Designing a minibinder against a MarR family transcriptional regulator

The target was a MarR family transcriptional regulator from Phyllobacteriaceae.

Target sequence: MSEASVRSSFMPQLGVVTRKMRTLYDARLKAQDLTLSRSRLLFYLSGREGTTQKELAKLMEVEQPSMVTLIDAMEKNGFIRRVALSSDRRSKGIFLTDRAREQTAKLMRLTDDFNELVLAGIGDDELSVVCRVLQRMSDNISQAD

Starting binder sequence: MSRRRRRKRRVKRRFKRQSRQFNRLLQDFLRRGGRNSRRGRVELFLKFLTFLSALYEYIKASQ

Here is the predicted structure of the unmutated complex.
């Protein structure tokens, strides 16, 4: 059997795995009333409550129109609230509600559990080989750029 | 001046931005090796999924 068969199947297989990972993770987020965008916002606000919308957009590297839409939806759905800052009353700091704090804790465990599920039954030696292959691929792409 | 071509340009720009952001975060993660925290692993994973969304949309727009 030719080596072209292995080489021609690798990239499609990588695509299949990454698509399956995204689909299942999204479904697990949805079961917790989360989306990827909401999850990122909760993560960045965790430990940074009081950050303004402008500061969050910069930190998350999200364009302002998208951030406005996300913040408005999160406030409407009871995940955040805006509070005038004592240091600058024209600015509003963004704070997590109790519902959002609970969701953030679940997000951390859900992600660890998901990664454990995906890697179940795969040995460290096997993972090490995959990491080396992925690093070489990353290097090849960087060199061609 | 196709609406399709303008959307494709926007999607391509988002993909390139997400790729750069993910690569920066990934390089920091790899540099730290086994010293990465739980929060660091979650941050990288969430950014990875954001990048995959942008990649998928770019591939779809290119068809």
């Amino acid at each position: 059997m030719s080596e072209a068969s292995v080489r021609s199947s690798f990239m499609p297989q990588l695509g299949v795995v990454t698509r399956k990972m995204r689909t299942l993770y999204d479904a697990r987020l949805k079961a917790q009333d989360l989306t990827l965008s909401r999850s990122r916002l909760l993560f960045y606000l965790s430990g940074r409550e009081g950050t303004t919308q402008k500061e969050l957009a910069k930190l998350m590297e999200v364009e302002q129109p998208s951030m406005v839409t996300l913040i408005d939806a999160m406030e409407k759905n009871g995940f955040i609230r805006r509070v005038a800052l004592s240091s600058d009353r024209r600015s509003k700091g963004i704070f997590l509600t109790d519902r959002a704090r609970e969701q953030t804790a679940k997000l951390m465990r859900l992600t660890d559990d998901f990664n454990e599920l995906v890697l179940a039954g795969i040995g460290d030696d096997e993972l090490s080989v995959v990491c080396r292959v992925l690093q070489r691929m990353s290097d090849n792409i960087s060199q061609a750029d | 001046m196709s609406r399709r071509r303008r959307r494709k340009r926007r999607v391509k720009r988002r993909f390139k931005r997400q790729s750069r952001q993910f690569n920066r975060l990934l390089q920091d993660f790899l540099r730290r090796g086994g010293r990465n925290s739980r929060r660091g692993r979650v941050e990288l994973f969430l950014k990875f999924l954001t990048f995959l969304s942008a990649l998928y949309e770019y591939i779809k727009a290119s068809q």

All structures and outcomes below were computed with a structural model, so they are plausible predictions that no experiment has checked.

1. The first round combined Gln27→Arg/Arg39→Phe, one replacement in each of the binder's two helices, and was predicted to be neutral. It added a positive charge to helix 1 and exchanged one for an aromatic ring in helix 2. The binder could not be placed reliably on the target before or after, so there were no contacts to interpret. The starting design remained the parent sequence.

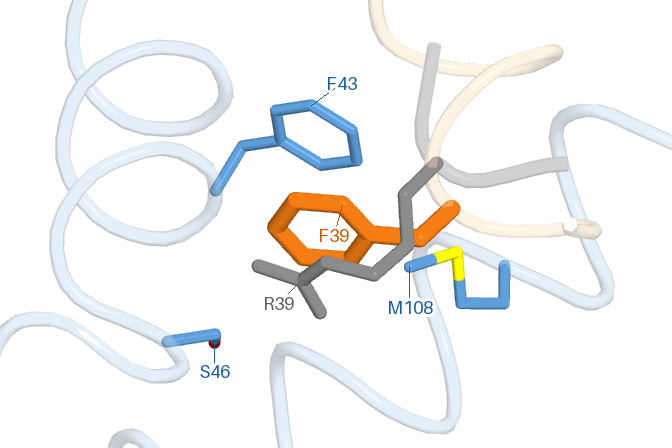
Binder Arg39→Phe near target Phe43, Ser46 and Met108, with the old side chain in gray, the new one in orange and target residues in blue. Only one of the repeated predictions is pictured each time, with dashes for its possible hydrogen bonds; the text goes by what most predictions agree on, which may be fewer bonds.

2. Gln21→Arg, in helix 1, left the modelled interaction essentially unchanged. A neutral amide became another positive charge on an already arginine-rich helix, and the binder still had no well-defined position on the target. The replacement was dropped.

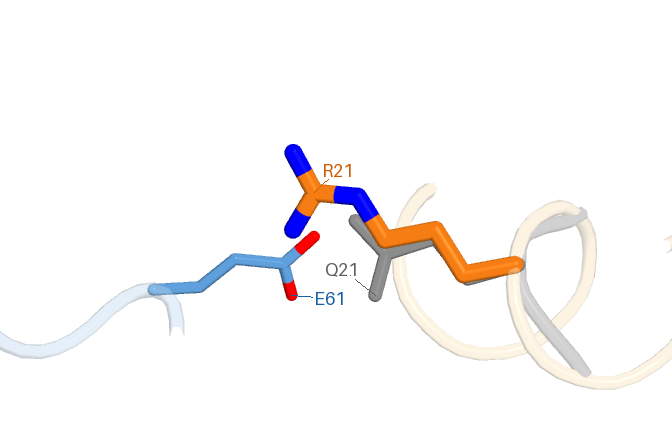
Binder Gln21→Arg near target Glu61, with the old binder superimposed on the new pose.

3. Leu46→Phe, in helix 2, was predicted to be beneficial. The binder now adopted a credible pose, with Phe46 lying against target Tyr25, Leu36, Ser39, Arg40 and Phe43. Both side chains are hydrophobic, but phenylalanine offers a larger, flatter surface, which probably filled this partly aromatic site well enough to anchor the helix. The variant became the parent sequence.

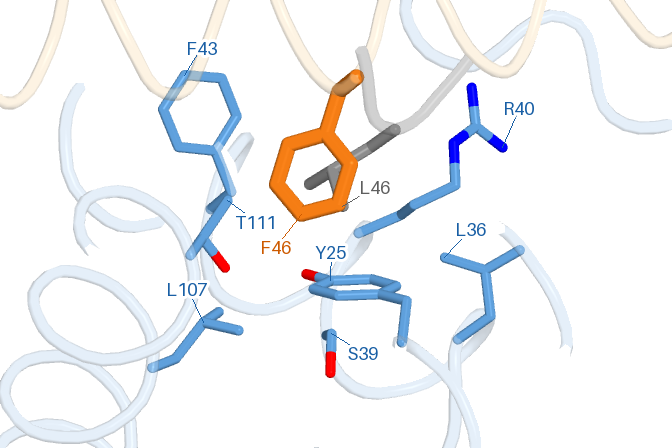
Binder Leu46→Phe among target Tyr25, Leu36, Ser39, Arg40, Phe43, Leu107 and Thr111.

4. With Gly40→Ala/Tyr56→Glu, both in helix 2, the modelled interaction got stronger. Binder position 40 had no consistent partner in either form, and while Tyr56 had grazed target Arg19, Glu56 made no lasting contact. Binder Leu55 and Ile59 also lost their packing against target Leu14 and Met11, respectively, so the contacts did not explain the gain. Alanine favors a helix more than glycine does, and glutamate may have suited the nearby target arginines, but neither replacement was tested alone. Both were carried forward.

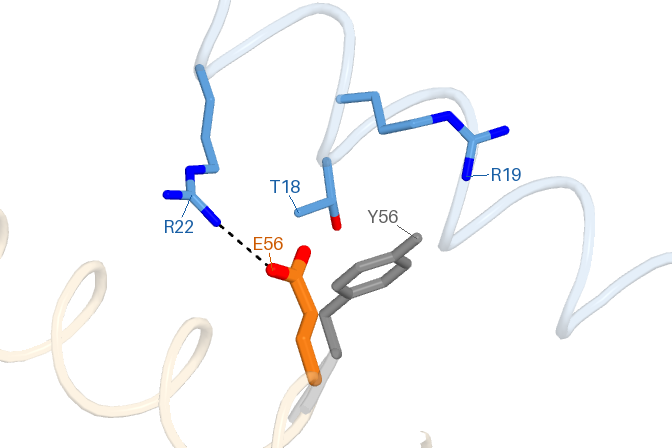
Binder Tyr56→Glu near target Thr18, Arg19 and Arg22.

5. Val42→Leu/Leu55→Arg, again in helix 2, was predicted to stabilize the complex. Binder Leu42 met the same target residues as the valine had, Phe43, Met108 and Thr111, perhaps fitting more snugly with its longer, more helix-friendly side chain. Binder position 55 traded a glancing contact with target Ile141 for one with Thr18. Elsewhere, binder Phe15 and Lys16 left target Ile141 and Ser142, and target Glu61 lost its salt bridge to binder Arg17 while gaining contact with binder Gln21. Binder Phe45 reached target Met21, and binder Lys47 came close to the similarly charged target Arg40. Such scattered changes suggested a shift in how the binder sat, which could not be assigned to either replacement. Both entered the parent sequence.

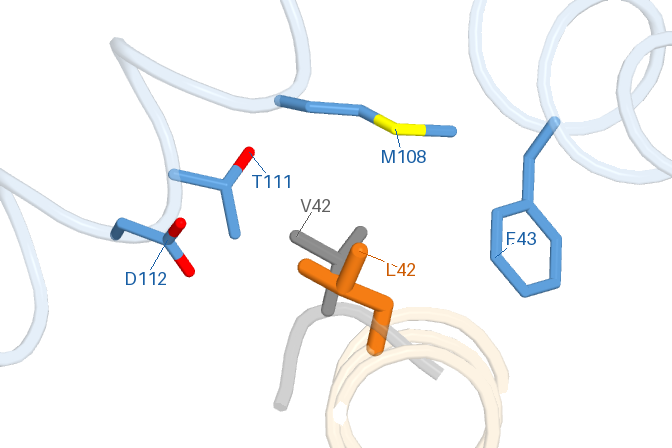
Binder Val42→Leu beside target Phe43, Met108, Thr111 and Asp112.

6. The prediction for Arg4→Lys was neutral. Near the start of helix 1, neither side chain held a contact with the target, and the positive charge was conserved, so the interface probably had little to respond to. The parent sequence stayed as it was.

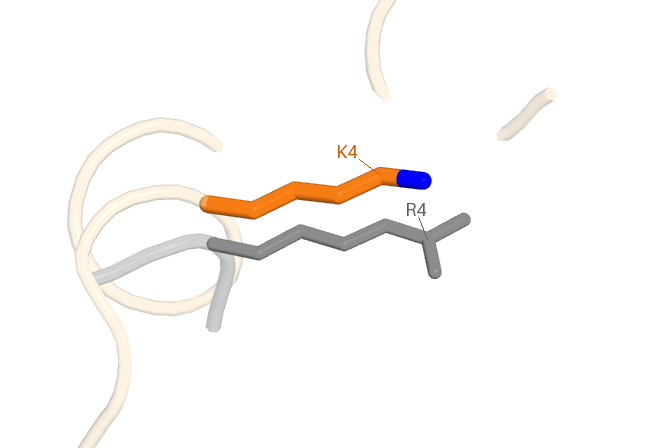
Binder Arg4→Lys, with no target residue near enough to be drawn.

7. Arg38→Ala/Arg39→His, early in helix 2, was predicted to be strongly deleterious. Binder Arg38 had formed a salt bridge with target Asp112 and rested against Met108, and alanine did neither. Binder Arg39, despite lying near the positive target Arg48, had hydrogen-bonded to target Ser46 and the backbone of Phe43 and Tyr44. Histidine kept only the packing against target Phe43. Farther along the helix, a salt bridge that binder Glu56 had by then formed with target Arg22 also disappeared. The reach and hydrogen-bond donors of arginine seemed important here, although the loss could not be divided between the two positions. Both arginines were retained.

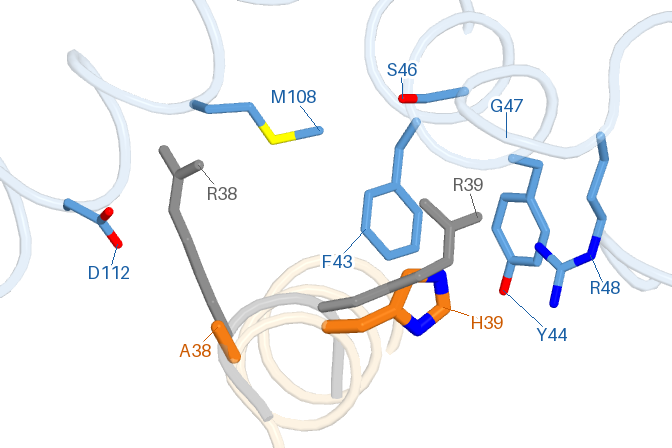
Binder Arg38→Ala/Arg39→His with target Phe43, Tyr44, Ser46, Arg48, Met108 and Asp112.

8. Glu43→Ser/Phe45→Met, in helix 2, made the modelled interaction much weaker. In the parent sequence, binder Glu43 lay against target Phe43, while binder Phe45 occupied a broad patch formed by target Met21, Tyr25, Thr111, Phe114 and Asn115. The variant could no longer be positioned with confidence. Exchanging a rigid ring for a narrow, flexible chain in that patch was a plausible cause, but shortening binder position 43 may also have contributed. The pair was discarded.

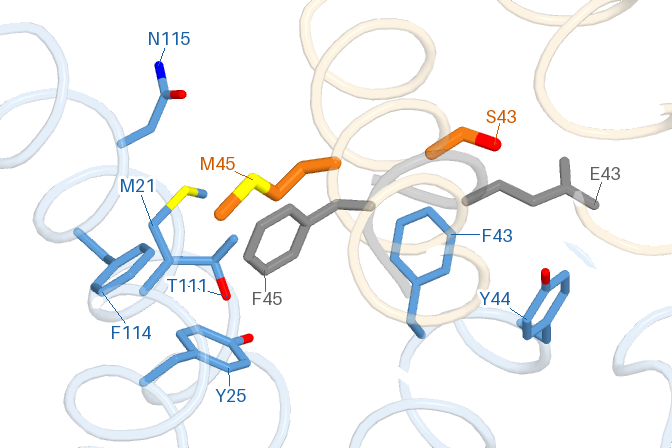
Binder Glu43→Ser/Phe45→Met with target Met21, Tyr25, Phe43, Tyr44, Thr111, Phe114 and Asn115.

9. Ser53→Glu, in helix 2, was predicted to be neutral. The serine had hydrogen-bonded to target Arg22, whereas the glutamate only brushed target Arg22 and Leu36. The hydrogen bond from the backbone of binder Leu49 to that arginine was lost too. Placing an acid near a base thus produced no salt bridge, though general charge attraction may have offset the missing bonds. The replacement was not adopted in this round.

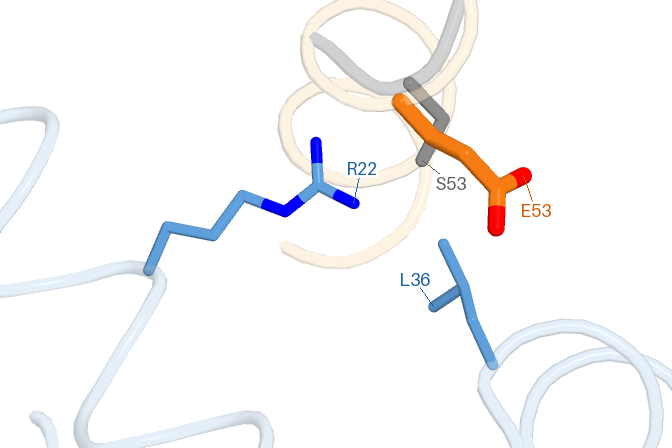
Binder Ser53→Glu beside target Arg22 and Leu36.

10. Gln21→Met, in helix 1, made no appreciable difference to the modelled interaction. Glutamine had both touched target Glu61 and hydrogen-bonded to it, and methionine preserved only the packing. That hydrogen bond apparently contributed little, as is common where water can compete for the same groups. The parent sequence kept Gln21.

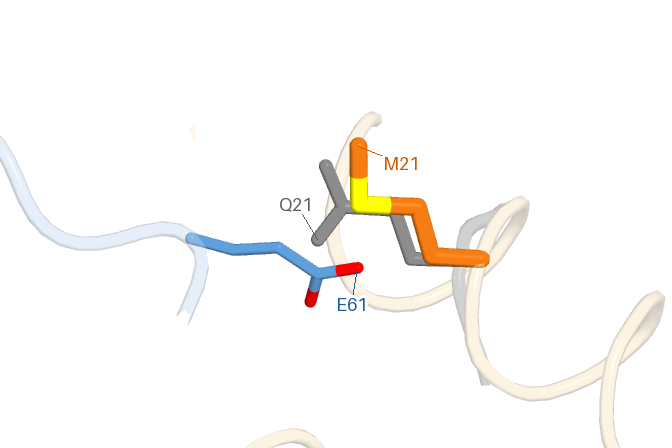
Binder Gln21→Met beside target Glu61.

11. Phe46→Leu, which restored the starting residue, was predicted to destabilize the complex severely. In this parent sequence, binder Phe46 contacted target Arg40, Phe43 and Leu107. Leucine touched target Ser39, Arg40 and Phe43 but not Leu107, which binder Leu42 picked up instead. A helical turn away, binder Leu49 lost its packing against target Met21 and its backbone hydrogen bond to target Arg22. Together with round 3, this isolated the value of phenylalanine over leucine in both directions, and suggested that the ring also helped seat the neighboring stretch of helix. Phe46 stayed.

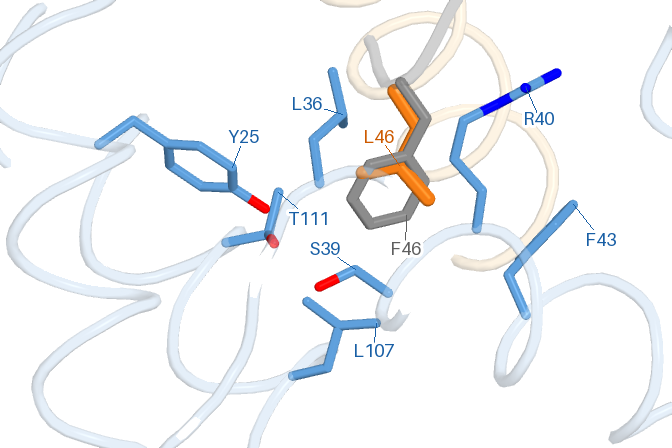
Binder Phe46→Leu among target Tyr25, Leu36, Ser39, Arg40, Phe43, Leu107 and Thr111.

12. Arg17→Ile/Phe46→Leu/Leu52→Trp, spanning both helices, was predicted to be highly deleterious. Beforehand, binder Arg17 had only skimmed target Glu63, binder Leu52 had rested on target Thr18, and Phe46 had filled its usual site. Afterward, no reliable binding arrangement remained. Round 11 had shown that removing the ring was enough for a large predicted loss, so little could be concluded about the isoleucine or the bulky tryptophan. None of the replacements was kept.

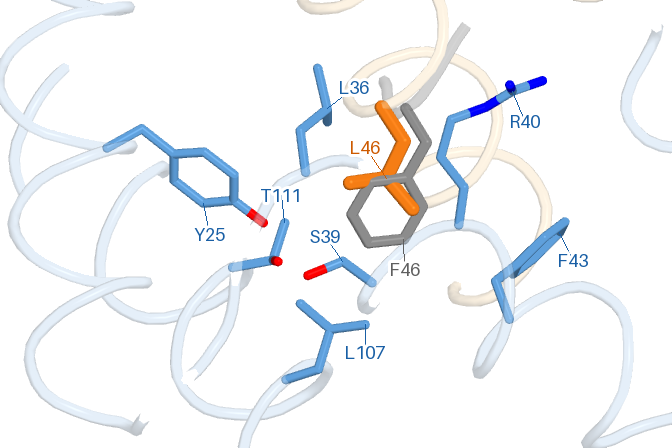
Binder Phe46→Leu in the triple variant, with target Tyr25, Leu36, Ser39, Arg40, Phe43, Leu107 and Thr111.

13. After Arg17→His/Leu42→His/Phe48→Tyr, the modelled interaction was about as strong as before. In helix 2, His42 kept leucine's contacts with target Phe43, Met108 and Thr111 and added a hydrogen bond to Asp112, while binder Tyr48 lay against target Met21 as the phenylalanine had. In helix 1, position 17 exchanged its marginal contact with target Glu63 for packing and a hydrogen bond with Glu61. That glutamate also gained a bond from binder Gln18 but lost packing from binder Gln21, and target Met108 contacted binder Phe46 in place of Arg38. The new hydrogen bonds may have merely repaid the cost of removing water from polar groups. The parent sequence was unchanged.

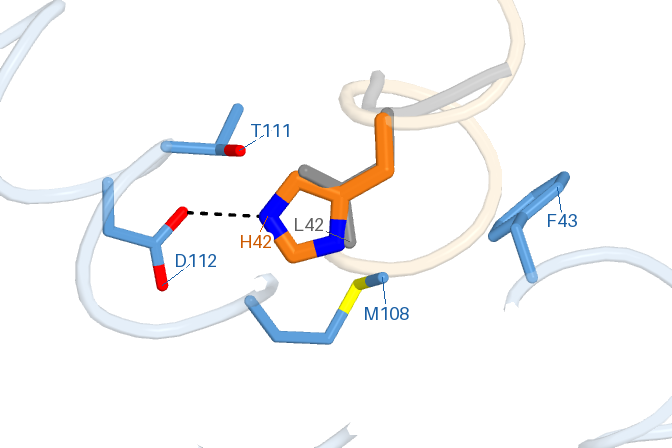
Binder Leu42→His beside target Phe43, Met108, Thr111 and Asp112.

14. Lys47→Gln/Leu49→Met/Ser53→Glu, all in helix 2, was predicted to be strongly beneficial. Binder Lys47 had formed a salt bridge with target Glu61 but sat close to the positive Arg40, and glutamine replaced that likely repulsion with a hydrogen bond to Arg40. Binder Met49 kept leucine's packing against target Met21, Tyr25 and Leu36, and lay against Arg22 in place of the earlier backbone hydrogen bond. Binder Glu53 gave up serine's hydrogen bond and packed against target Arg22 and Leu36. Helix 1 also engaged more fully, as binder Arg13 and Arg17 formed salt bridges with target Glu63 and Glu61, respectively, and binder Gln18 bonded to the backbone of target Met60. Meanwhile, binder Phe45 and Phe48 left target Met21, and binder Arg38 left target Met108. Since Ser53→Glu alone had been neutral, the gain probably required Gln47, Met49 or both. All three joined the parent sequence.

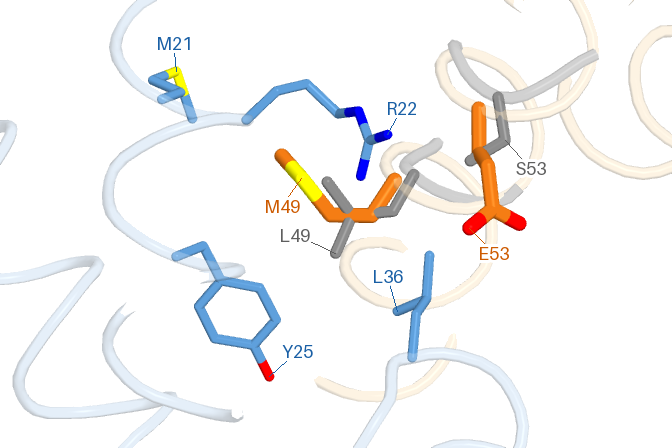
Binder Leu49→Met/Ser53→Glu with target Met21, Arg22, Tyr25 and Leu36.

15. Gln21→Met/Glu57→Asp/Gln63→Ala was predicted neither to stabilize nor to destabilize the complex. Binder Met21 stayed against target Glu61 but could not reproduce glutamine's hydrogen bond to the backbone of target Leu59. As in round 10, a hydrogen bond from this position looked dispensable. Binder positions 57, in helix 2, and 63, at the chain's end, had no persistent target contact either way. The replacements were not carried forward.

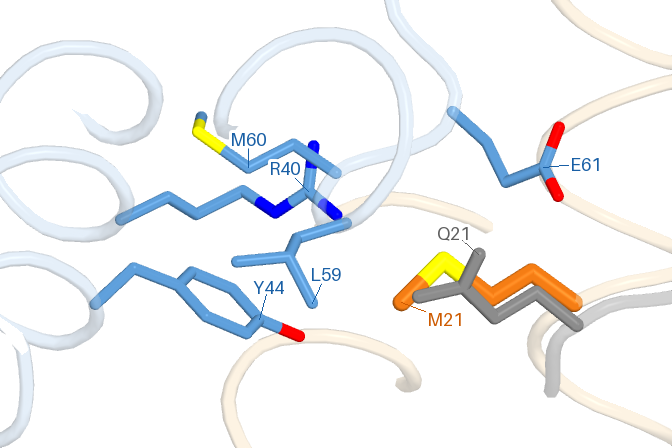
Binder Gln21→Met near target Arg40, Tyr44, Leu59, Met60 and Glu61.

16. With Gln18→Glu/Leu30→Arg/Glu56→Asp, the modelled interaction got weaker. Binder Gln18, in helix 1, had hydrogen-bonded to the backbone of target Met60 and Glu61, whereas glutamate made only faint contact with target Arg40 and Glu61. Binder Arg24 took over from Arg17 in the salt bridge to target Glu61, and binder Gln21 and Glu43 lost their respective hydrogen bond to target Leu59 and packing against target Tyr44. Binder Arg30 turned a slight touch on target Gln135 into a hydrogen bond, and binder Asp56 preserved the salt bridge to target Arg22. Glu18 was therefore the likeliest cause, since it removed a hydrogen-bond donor and put negative charge beside an acidic loop, but it was not tested alone. The variant was set aside.

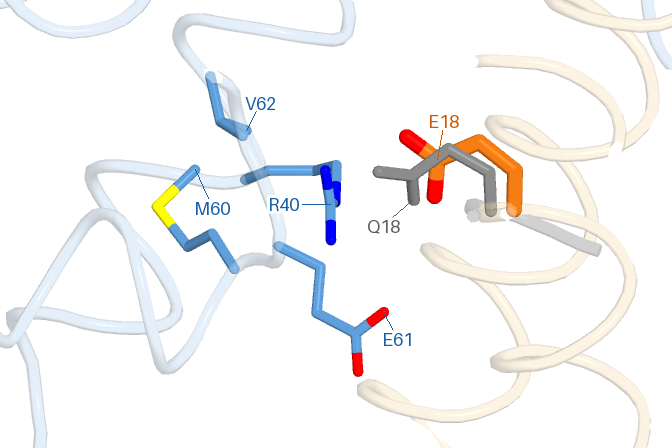
Binder Gln18→Glu near target Arg40, Met60, Glu61 and Val62.

The best design overall came from round 14, and its predicted interaction was far stronger than that of the start, with a confidently modelled interface. It carried Gly40→Ala/Val42→Leu/Leu46→Phe/Lys47→Gln/Leu49→Met/Ser53→Glu/Leu55→Arg/Tyr56→Glu.

Final binder sequence: MSRRRRRKRRVKRRFKRQSRQFNRLLQDFLRRGGRNSRRARLELFFQFMTFLEAREEYIKASQ

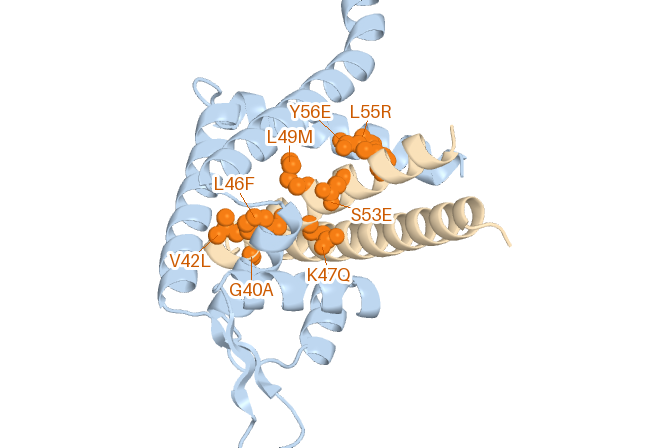
The whole final complex, with the target in pale blue, the binder in pale orange and side chains that differ from the start as orange spheres.

For this target, the predictions favored a hydrophobic face on binder helix 2. The best-supported requirement was phenylalanine at position 46, against target Phe43 and Leu107. Binder Phe45 covered target Tyr25 and Phe114, and binder Met49 covered target Met21, Tyr25 and Leu36, though both positions were varied only alongside others. Binder position 42 accepted leucine or histidine against target Phe43, Met108 and Thr111.

Around that face, the predictions favored polar residues matched to the local charge. Binder Arg38 and Arg41 paired with target Asp112, and binder Arg39 bonded to target Ser46 and nearby backbone. An uncharged Gln47 faced target Arg40, and an acid at binder position 56 paired with target Arg22. On helix 1, Arg13, Arg17 and Gln18 supplied positive charge and hydrogen bonds to the target's acidic stretch from Met60 to Glu63, while binder positions 4, 21, 57 and 63 tolerated the replacements tried. The predictions argued most directly against leucine at binder position 46 and, with less certainty about individual residues, against shortening Arg38 and Arg39, giving up Glu43 and Phe45, or placing like charges opposite target Arg40 or Glu61.